# Editing a minibinder against a transglycosylase SLT domain protein

The starting design was a helical minibinder of 89 residues, and its target was a transglycosylase SLT domain-containing protein from an Acetobacteraceae bacterium. Every structure and binding outcome here came from computation, with nothing measured.

Target sequence: MTGTLLAVAEILRLVDACATAYPVVREAPRLEAAYVAQSESGRQRFAVGVNEDRARGLPAESWTFEREVEAVAFVRRKLAEGRKVDAGLMQITGANWTAYGLTLGNLFDPGANICAGARILGEAYQLRRQARCVYNAGPRRPDCTTGYPERIEAVGPAVRAALANEAPAPAAIPAPPAPPAPRRALAAFQRVRPVPRSEIPASIEAPAGELPTRLVKGAE

Starting binder: SDDLSDEEKEELLEEFLEIFKEFLENFKETDKINKESGEKLLKIIEKLGLDLVIEFAKGYVTPLQIEMIIFIYELFSDEGKEKLEDYLE

This is the structural model for those sequences.
């Protein structure tokens, strides 16, 4: 079965749908997610990366599966072994799944995975001039030494050629409603309206658990 | 935190967001951290508690920006001070 490759036009359709729910997606160039998917997974739905674990001497791994159930089972096993996992079309690292609406149940769904990656890309563009490095290595690093921007640039011609040879995309279908989470972009200064006490949640509860320490793909 | 009224917490959180916006603009422009802004943000986090700041900020900032709040807290702590020099403007 070779039906695991996602067309570039379908990626763009999913990005456009995501952008209606998450305007931050528009901070990145429209083709950026397609470039990332090409570089990260070869546009394979059931791609799984396992990061190197230097402390245990375990090498990085790169896998593509024919079926979702196989990919999910593999991810479960690697997580149980304490490994860091990057999943799907956009290679979303496990630390980011919850924040971007991913679960083991939707991790490999093209809509959910592409939207998560597109949101991370848009946020990276909003945050730093070296946005591709942020996607790869997280926002905390002061330099961009991995060659990742060059790898993304290198796939551009192939992605644009693939798009040009694909059948025209069907008419856009409205995106499903996004999870409600109104956000203000801090980079686009809005006069901070005072938040009346009635609009602050009746209690700002202490977090039940630890927040993710990484919100983007990358090794520390 | 227990000593602050809801109004006082709201004022500090609004101040936090304004300073954080400036911090993020500088970070975008320079790829470096402005020390003065980072120290001001840490002082507010210490008054309110990191958990409260993060839960409030979730309504206003992206998850990536939440990671930056956590990063500021870690970096400007005593344990982070050796790394801080690598990031300063």

The binder's fourth helix lay across the target. Its Pro63 rested on target Ala99 and Tyr100, Leu64 nestled among target Glu123, Ala124, Leu127, Val134 and Pro139, and Glu67 and Glu74 formed salt bridges with target Arg140. From the first helix, Phe27 and Lys28 leaned on the target's stretch from Gln126 to Arg128.

## Round 1

The binder received valine in place of Leu24, glutamate in place of Asp51, and glutamine in place of both Glu55 and Glu67. Binding was expected to fall sharply relative to the starting design.

No reliable pose emerged. Glutamine lacks the charge that paired Glu67 with target Arg140, a plausible cost, while the other positions had made little or no contact.

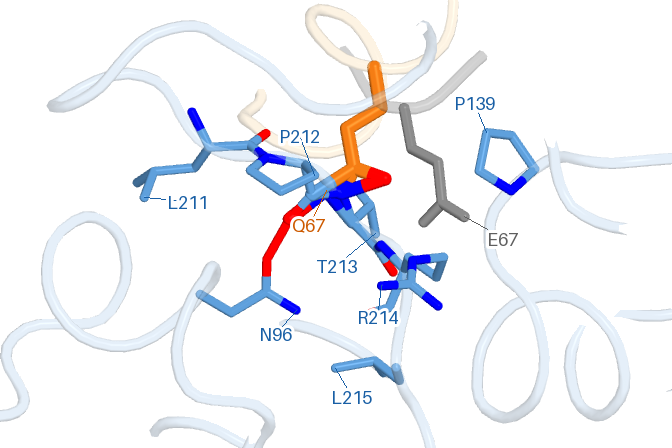
Glutamine in place of Glu67 near target Asn96 and Pro139, with the old side chain gray, the new one orange and target residues blue. These views use one predicted model apiece and draw its polar contacts as dashes; some don't hold up in repeat predictions, and the text doesn't count them.

## Round 2

Lysine went in place of Ile70 and tryptophan in place of Phe71. The model estimated that the pair boosted binding, and this became the best design so far.

Trp71 lay against target Arg140, as Phe71 had, and its broader ring may suit arginine's flat, charged end better. Lys70 only grazed target Arg140 and Leu211, whereas Ile70 had rested on Leu211. The pose moved, and neither edit could be credited alone.

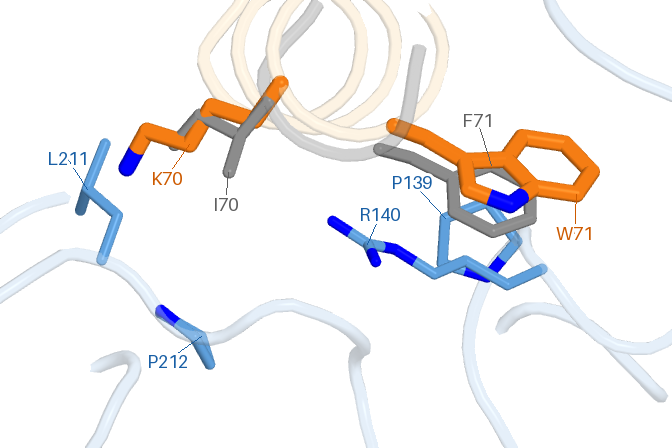
Tryptophan in place of Phe71 and lysine in place of Ile70, near target Arg140 and Leu211.

## Round 3

With phenylalanine in place of Gly59 and glutamine in place of Glu67, the binder was predicted to bind more weakly than the best design so far.

Phe59 just reached target Pro182. Glu67, which by now lay against target Leu211, gave way to a glutamine skimming target Asn96 and Pro139. Removing a negative charge near the target's arginines may have hurt, but the contacts gave no clear answer.

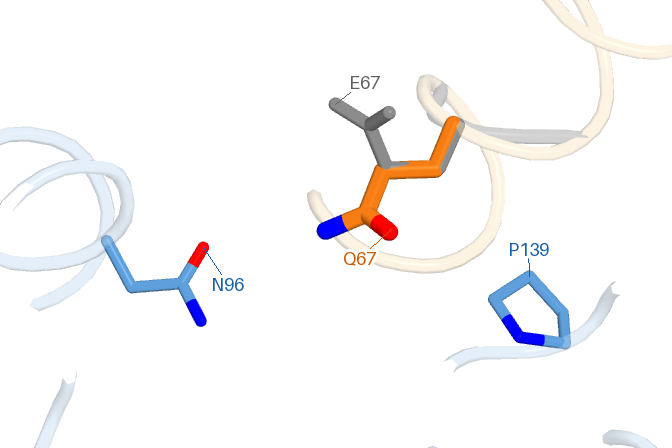
Glutamine in place of Glu67 near target Asn96 and Pro139, with the old binder overlaid on the new pose.

## Round 4

Next came aspartate in place of Glu29, serine in place of Leu64 and phenylalanine in place of Tyr87. The modelled hold was looser than that of the best design so far.

Ser64 hydrogen-bonded to target Tyr100 and Glu123 but gave up leucine's contact with Ala124, Leu127, Val134 and Pro139, probably a poor trade in a greasy pocket. Phe87, lacking a hydroxyl, lost the hydrogen bond to target Arg140's backbone. Asp29 kept the backbone bond to target Arg129.

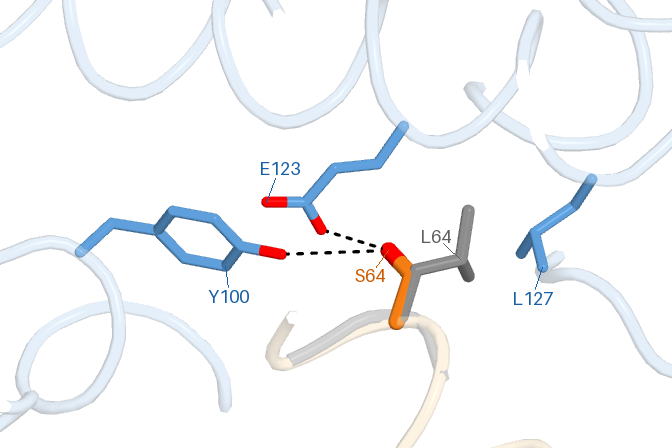
Serine in place of Leu64 near target Tyr100, Glu123 and Leu127, with the old binder overlaid on the new pose.

## Round 5

This variant had lysine in place of Glu11, phenylalanine in place of Leu52 and methionine in place of Leu64. Its expected binding was much stronger, making it the best design so far.

Only Met64 touched the target steadily. It occupied leucine's pocket and kept the backbone hydrogen bond to target Glu123, and its flexible chain may have fitted more comfortably. The binder also resettled, bringing Leu17 and Val61 against target Phe189. Any of the edits could have contributed.

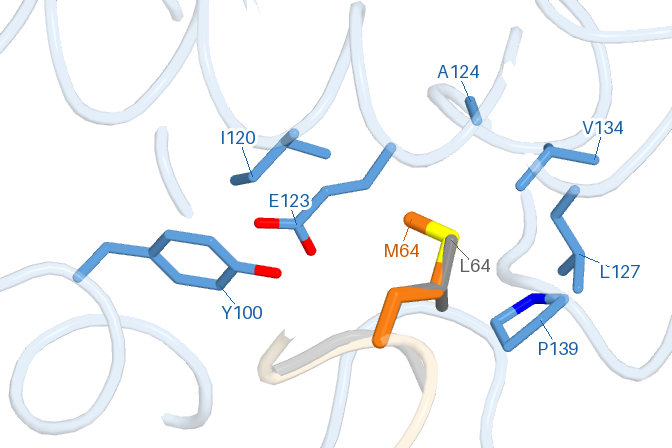
Methionine in place of Leu64 among target Glu123, Ala124, Leu127, Val134 and Pro139, with the old binder overlaid on the new pose.

## Round 6

The edits were phenylalanine in place of Gly59, isoleucine in place of Met68, arginine in place of Ser77 and glutamate in place of Lys83. Binding was expected to increase, and all were carried forward in the best design so far.

Glu83 formed a salt bridge with target Arg141, where lysine's like charge had found no partner. That was the most visible gain, though it was not tested alone. Ile68 maintained contact with target Leu127, Phe59 brushed target Pro182, and Arg77 made no lasting contact.

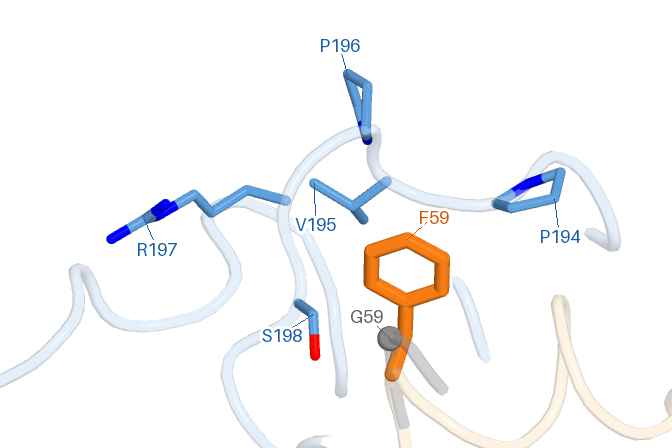
Phenylalanine in place of Gly59, with target Pro194 through Ser198.

## Round 7

Aspartate went in place of Glu10, glutamine in place of Tyr60 and isoleucine in place of Thr62. The model estimated that binding was greatly diminished.

Gln60 lost tyrosine's light contacts with target Arg184, Ala185, Phe189 and Arg193, and binder Tyr87 lost its hydrogen bond to target Arg141. Ile62 still met target Glu123, perhaps an awkward neighbor for a nonpolar group. A new salt bridge from Asp10 to target Arg191 evidently did not compensate.

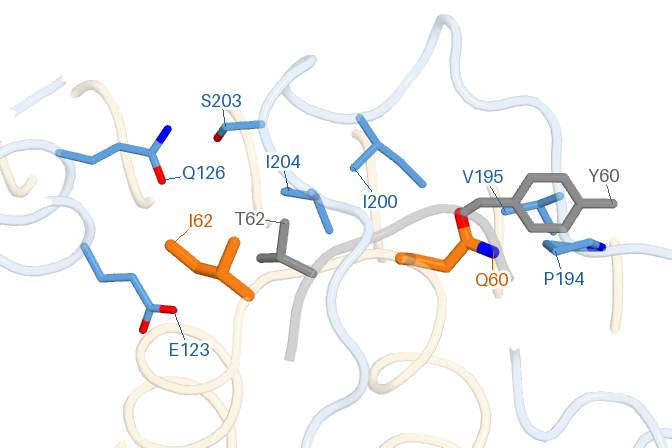
Glutamine in place of Tyr60 and isoleucine in place of Thr62, with target Glu123, Gln126, Pro194 and Val195.

## Round 8

Given alanine in place of Tyr60, tyrosine in place of Glu83 and asparagine in place of Tyr87, the binder was predicted to bind more weakly than the best design so far.

Tyr83 could lie against target Arg141 but offered no opposite charge, and the shorter Asn87 lost its bond to the same arginine. Weakening that attachment was a likely cause. Ala60 only grazed target Pro182.

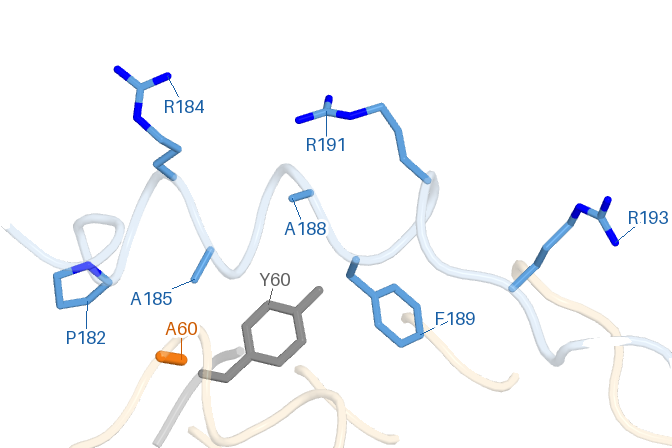
Alanine in place of Tyr60, near target Pro182, Arg184, Ala185 and Phe189.

## Round 9

This round put valine in place of Glu10, asparagine in place of Leu17, histidine in place of Met64 and phenylalanine in place of Glu67. The predicted hold was far looser than that of the best design so far.

The model could not place the binder with confidence. Histidine's polar ring probably suited the nonpolar pocket poorly, and phenylalanine could not reproduce the salt bridge to target Arg140.

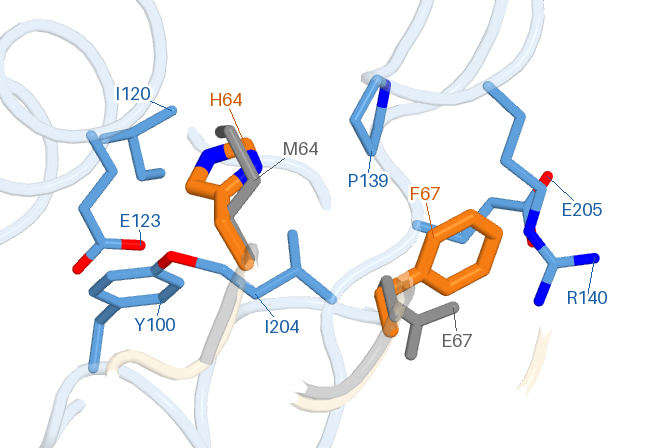
Histidine in place of Met64 and phenylalanine in place of Glu67 near target Glu123, Pro139 and Arg140, overlaid on the earlier design's pose.

## Round 10

Glutamine went in place of Leu17, Glu18, Phe27 and Glu29. Expected binding was much weaker than for the best design so far.

Gln27 stayed against target Arg128 but lost Leu127, suggesting that phenylalanine's ring was useful cover for that hydrophobic residue. Gln17 no longer brushed target Phe189, Gln18 remained out of contact, and Gln29 kept the backbone bond to target Arg129.

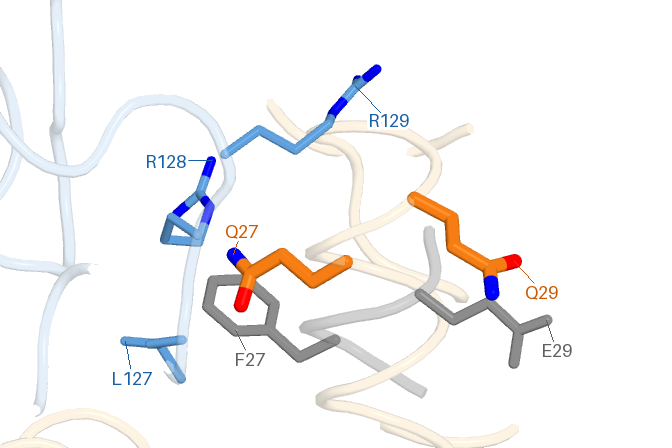
Glutamine in place of Phe27 and Glu29, beside target Leu127, Arg128 and Arg129.

## Round 11

The binder received arginine in place of both Glu29 and Glu83, tyrosine in place of Lys58 and glutamine in place of Glu67. Binding was expected to drop steeply.

The salt bridges from position 67 to target Arg140 and from position 83 to target Arg141 disappeared, as did position 29's backbone bond to target Arg129. Tyr58 found no partner. Added positive charge facing an arginine-rich surface probably outweighed the new contacts with target Leu186.

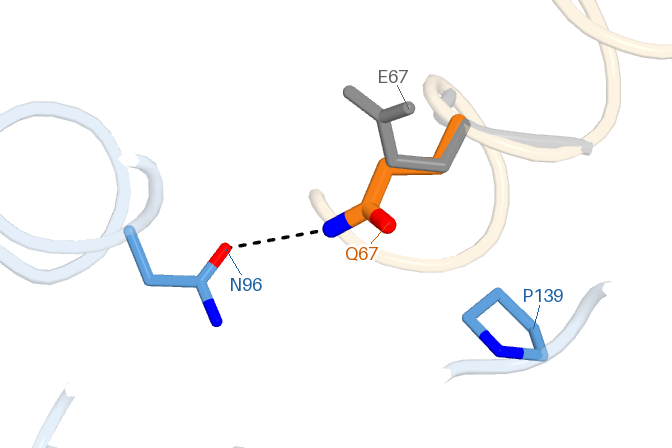
Glutamine in place of Glu67 near target Asn96 and Pro139, with the old binder overlaid on the new pose.

## Round 12

Here methionine went in place of Leu24, histidine in place of Glu29, and glutamate in place of both Tyr60 and Pro63. The model estimated a large loss of binding.

Met24 pressed more fully on target Leu127, His29 kept its backbone bond, and Glu63 added one to target Glu123. But the pose shifted: binder Phe27 left Leu127, while binder Lys28 and Gln65 lost hydrogen bonds to target Tyr125 and Gln126. Replacing rigid proline with an acid near Glu123 may have unsettled the fit.

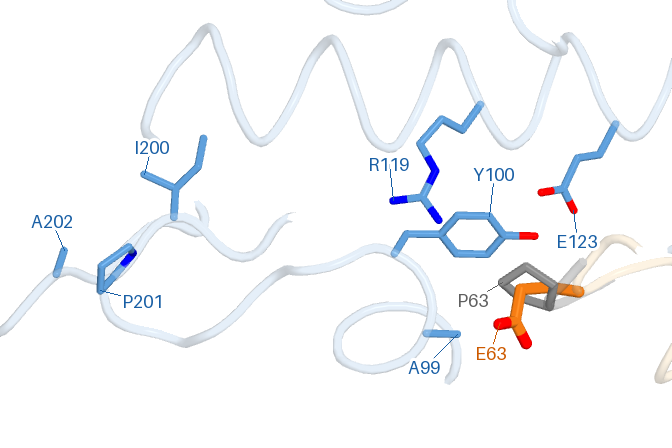
Glutamate in place of Pro63, near target Ala99, Tyr100, Arg119 and Glu123.

## Round 13

With tryptophan in place of Glu10, serine in place of Glu18, glycine in place of Phe59 and tyrosine in place of Glu74, the binder was predicted to bind more weakly than the best design so far.

Trp10 gained contact with target Ile200, but Tyr74 gave up the salt bridge to target Arg140, and binder Tyr87 lost its bond to target Arg141. Those losses seemed to matter more. Positions 18 and 59 had little contact either way.

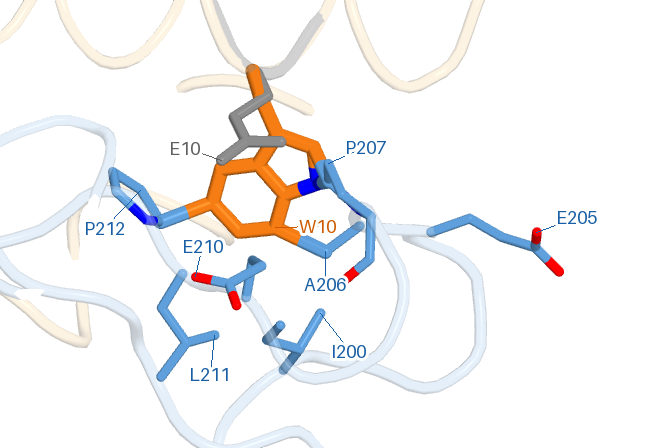
Tryptophan in place of Glu10 near target Ile200 and Pro207, with the old binder overlaid on the new pose.

## Round 14

Isoleucine went in place of Leu24 and valine in place of Glu67. The modelled grip was much looser than that of the best design so far.

Ile24 skimmed target Leu127 just as leucine had. Val67 lay against target Pro139 and Arg140 without a salt bridge, suggesting that this site valued charge over nonpolar contact, though a structural effect of Ile24 remained possible.

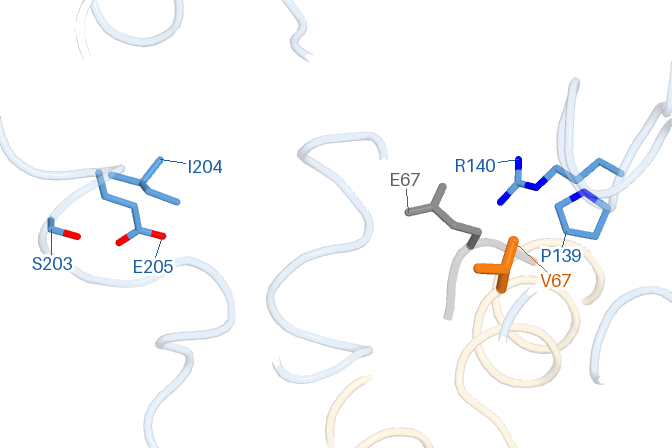
Valine in place of Glu67, beside target Pro139 and Arg140.

## Round 15

This variant had methionine in place of Leu17, leucine in place of Phe59 and alanine in place of Ile68. Expected binding was far weaker than for the best design so far.

No dependable pose was found. Alanine was probably too small to cover target Leu127 as Ile68 had. The other positions had touched the target only lightly, but might have supported the binder's fold.

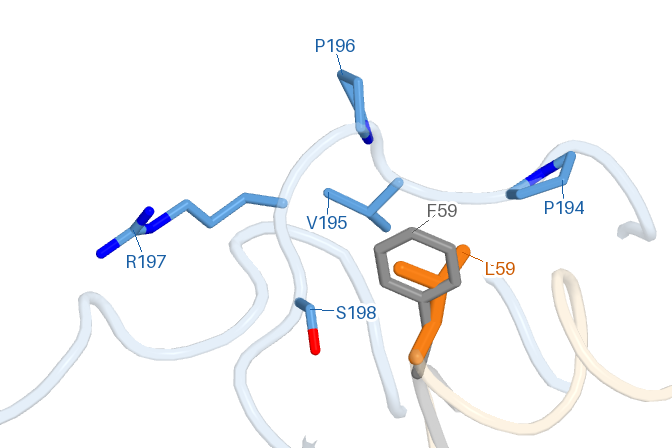
Leucine in place of Phe59 with target Pro194 through Ser198, overlaid on the earlier design's pose.

## Round 16

The edits were tyrosine in place of Leu24, glutamate in place of Lys58, lysine in place of Thr62 and phenylalanine in place of Ile68. Binding was expected to decrease greatly.

Again the binder's placement was uncertain, leaving no contacts to explain the result. Positions 24 and 68 had both bordered target Leu127, and bulky rings may have crowded that spot.

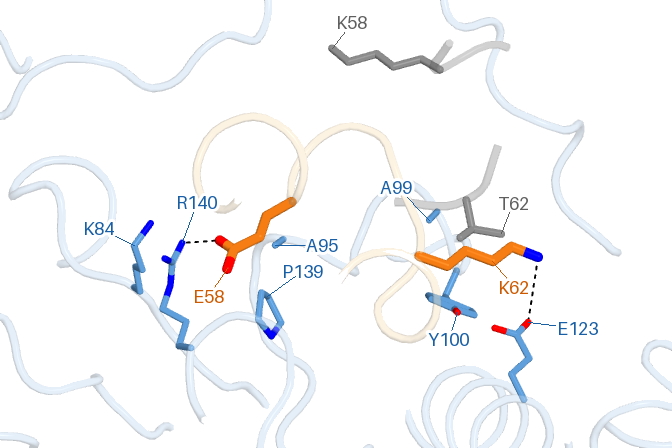
Lysine in place of Thr62 and glutamate in place of Lys58, with target Ala99, Tyr100 and Glu123.

## What this target wants from a binder

The best design overall came from round 6 and carried the edits of rounds 2, 5 and 6. Its interface was modelled with confidence, and its predicted binding was far stronger than the starting design's.

Final binder: SDDLSDEEKEKLLEEFLEIFKEFLENFKETDKINKESGEKLLKIIEKLGLDFVIEFAKFYVTPMQIEIIKWIYELFRDEGKEELEDYLE

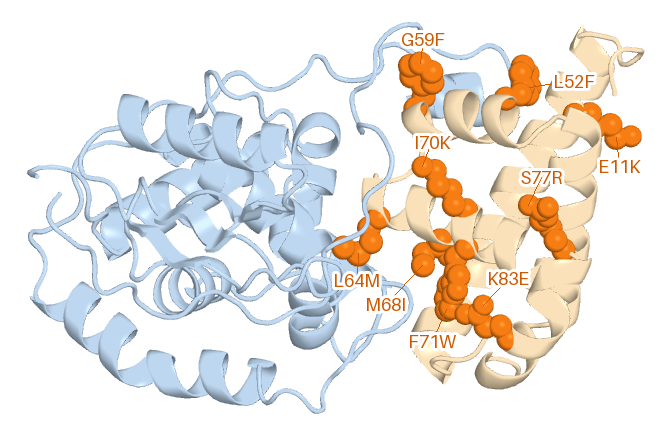
The final complex, with the target pale blue, the binder pale orange and side chains that differ from the start as orange spheres.

The predictions favored a hydrophobic center. Binder Met64 filled the pocket formed by target Ala124, Leu127, Val134 and Pro139, while binder Phe27 and the medium-sized Ile68 covered Leu127. Binder Pro63 sat on target Ala99 and Tyr100, and binder Lys28 and Gln65 hydrogen-bonded to the backbone of target Tyr125 and to Gln126, respectively.

Around that center, they favored acids facing the target's arginines: Asp31 for Arg128, Glu67 and Glu74 for Arg140, and Glu83 for Arg141. Aromatic binder residues backed these up, with Trp71 lying on Arg140 and Tyr87 hydrogen-bonding to Arg141.

They argued against removing the acids at binder positions 67, 74 and 83, putting polar residues at 27 or 64, or using alanine or phenylalanine at 68. Every variant that replaced Leu17, Leu24 or Tyr60 also fared worse, despite those residues' light contacts. Because edits always came in groups, each preference remained an inference.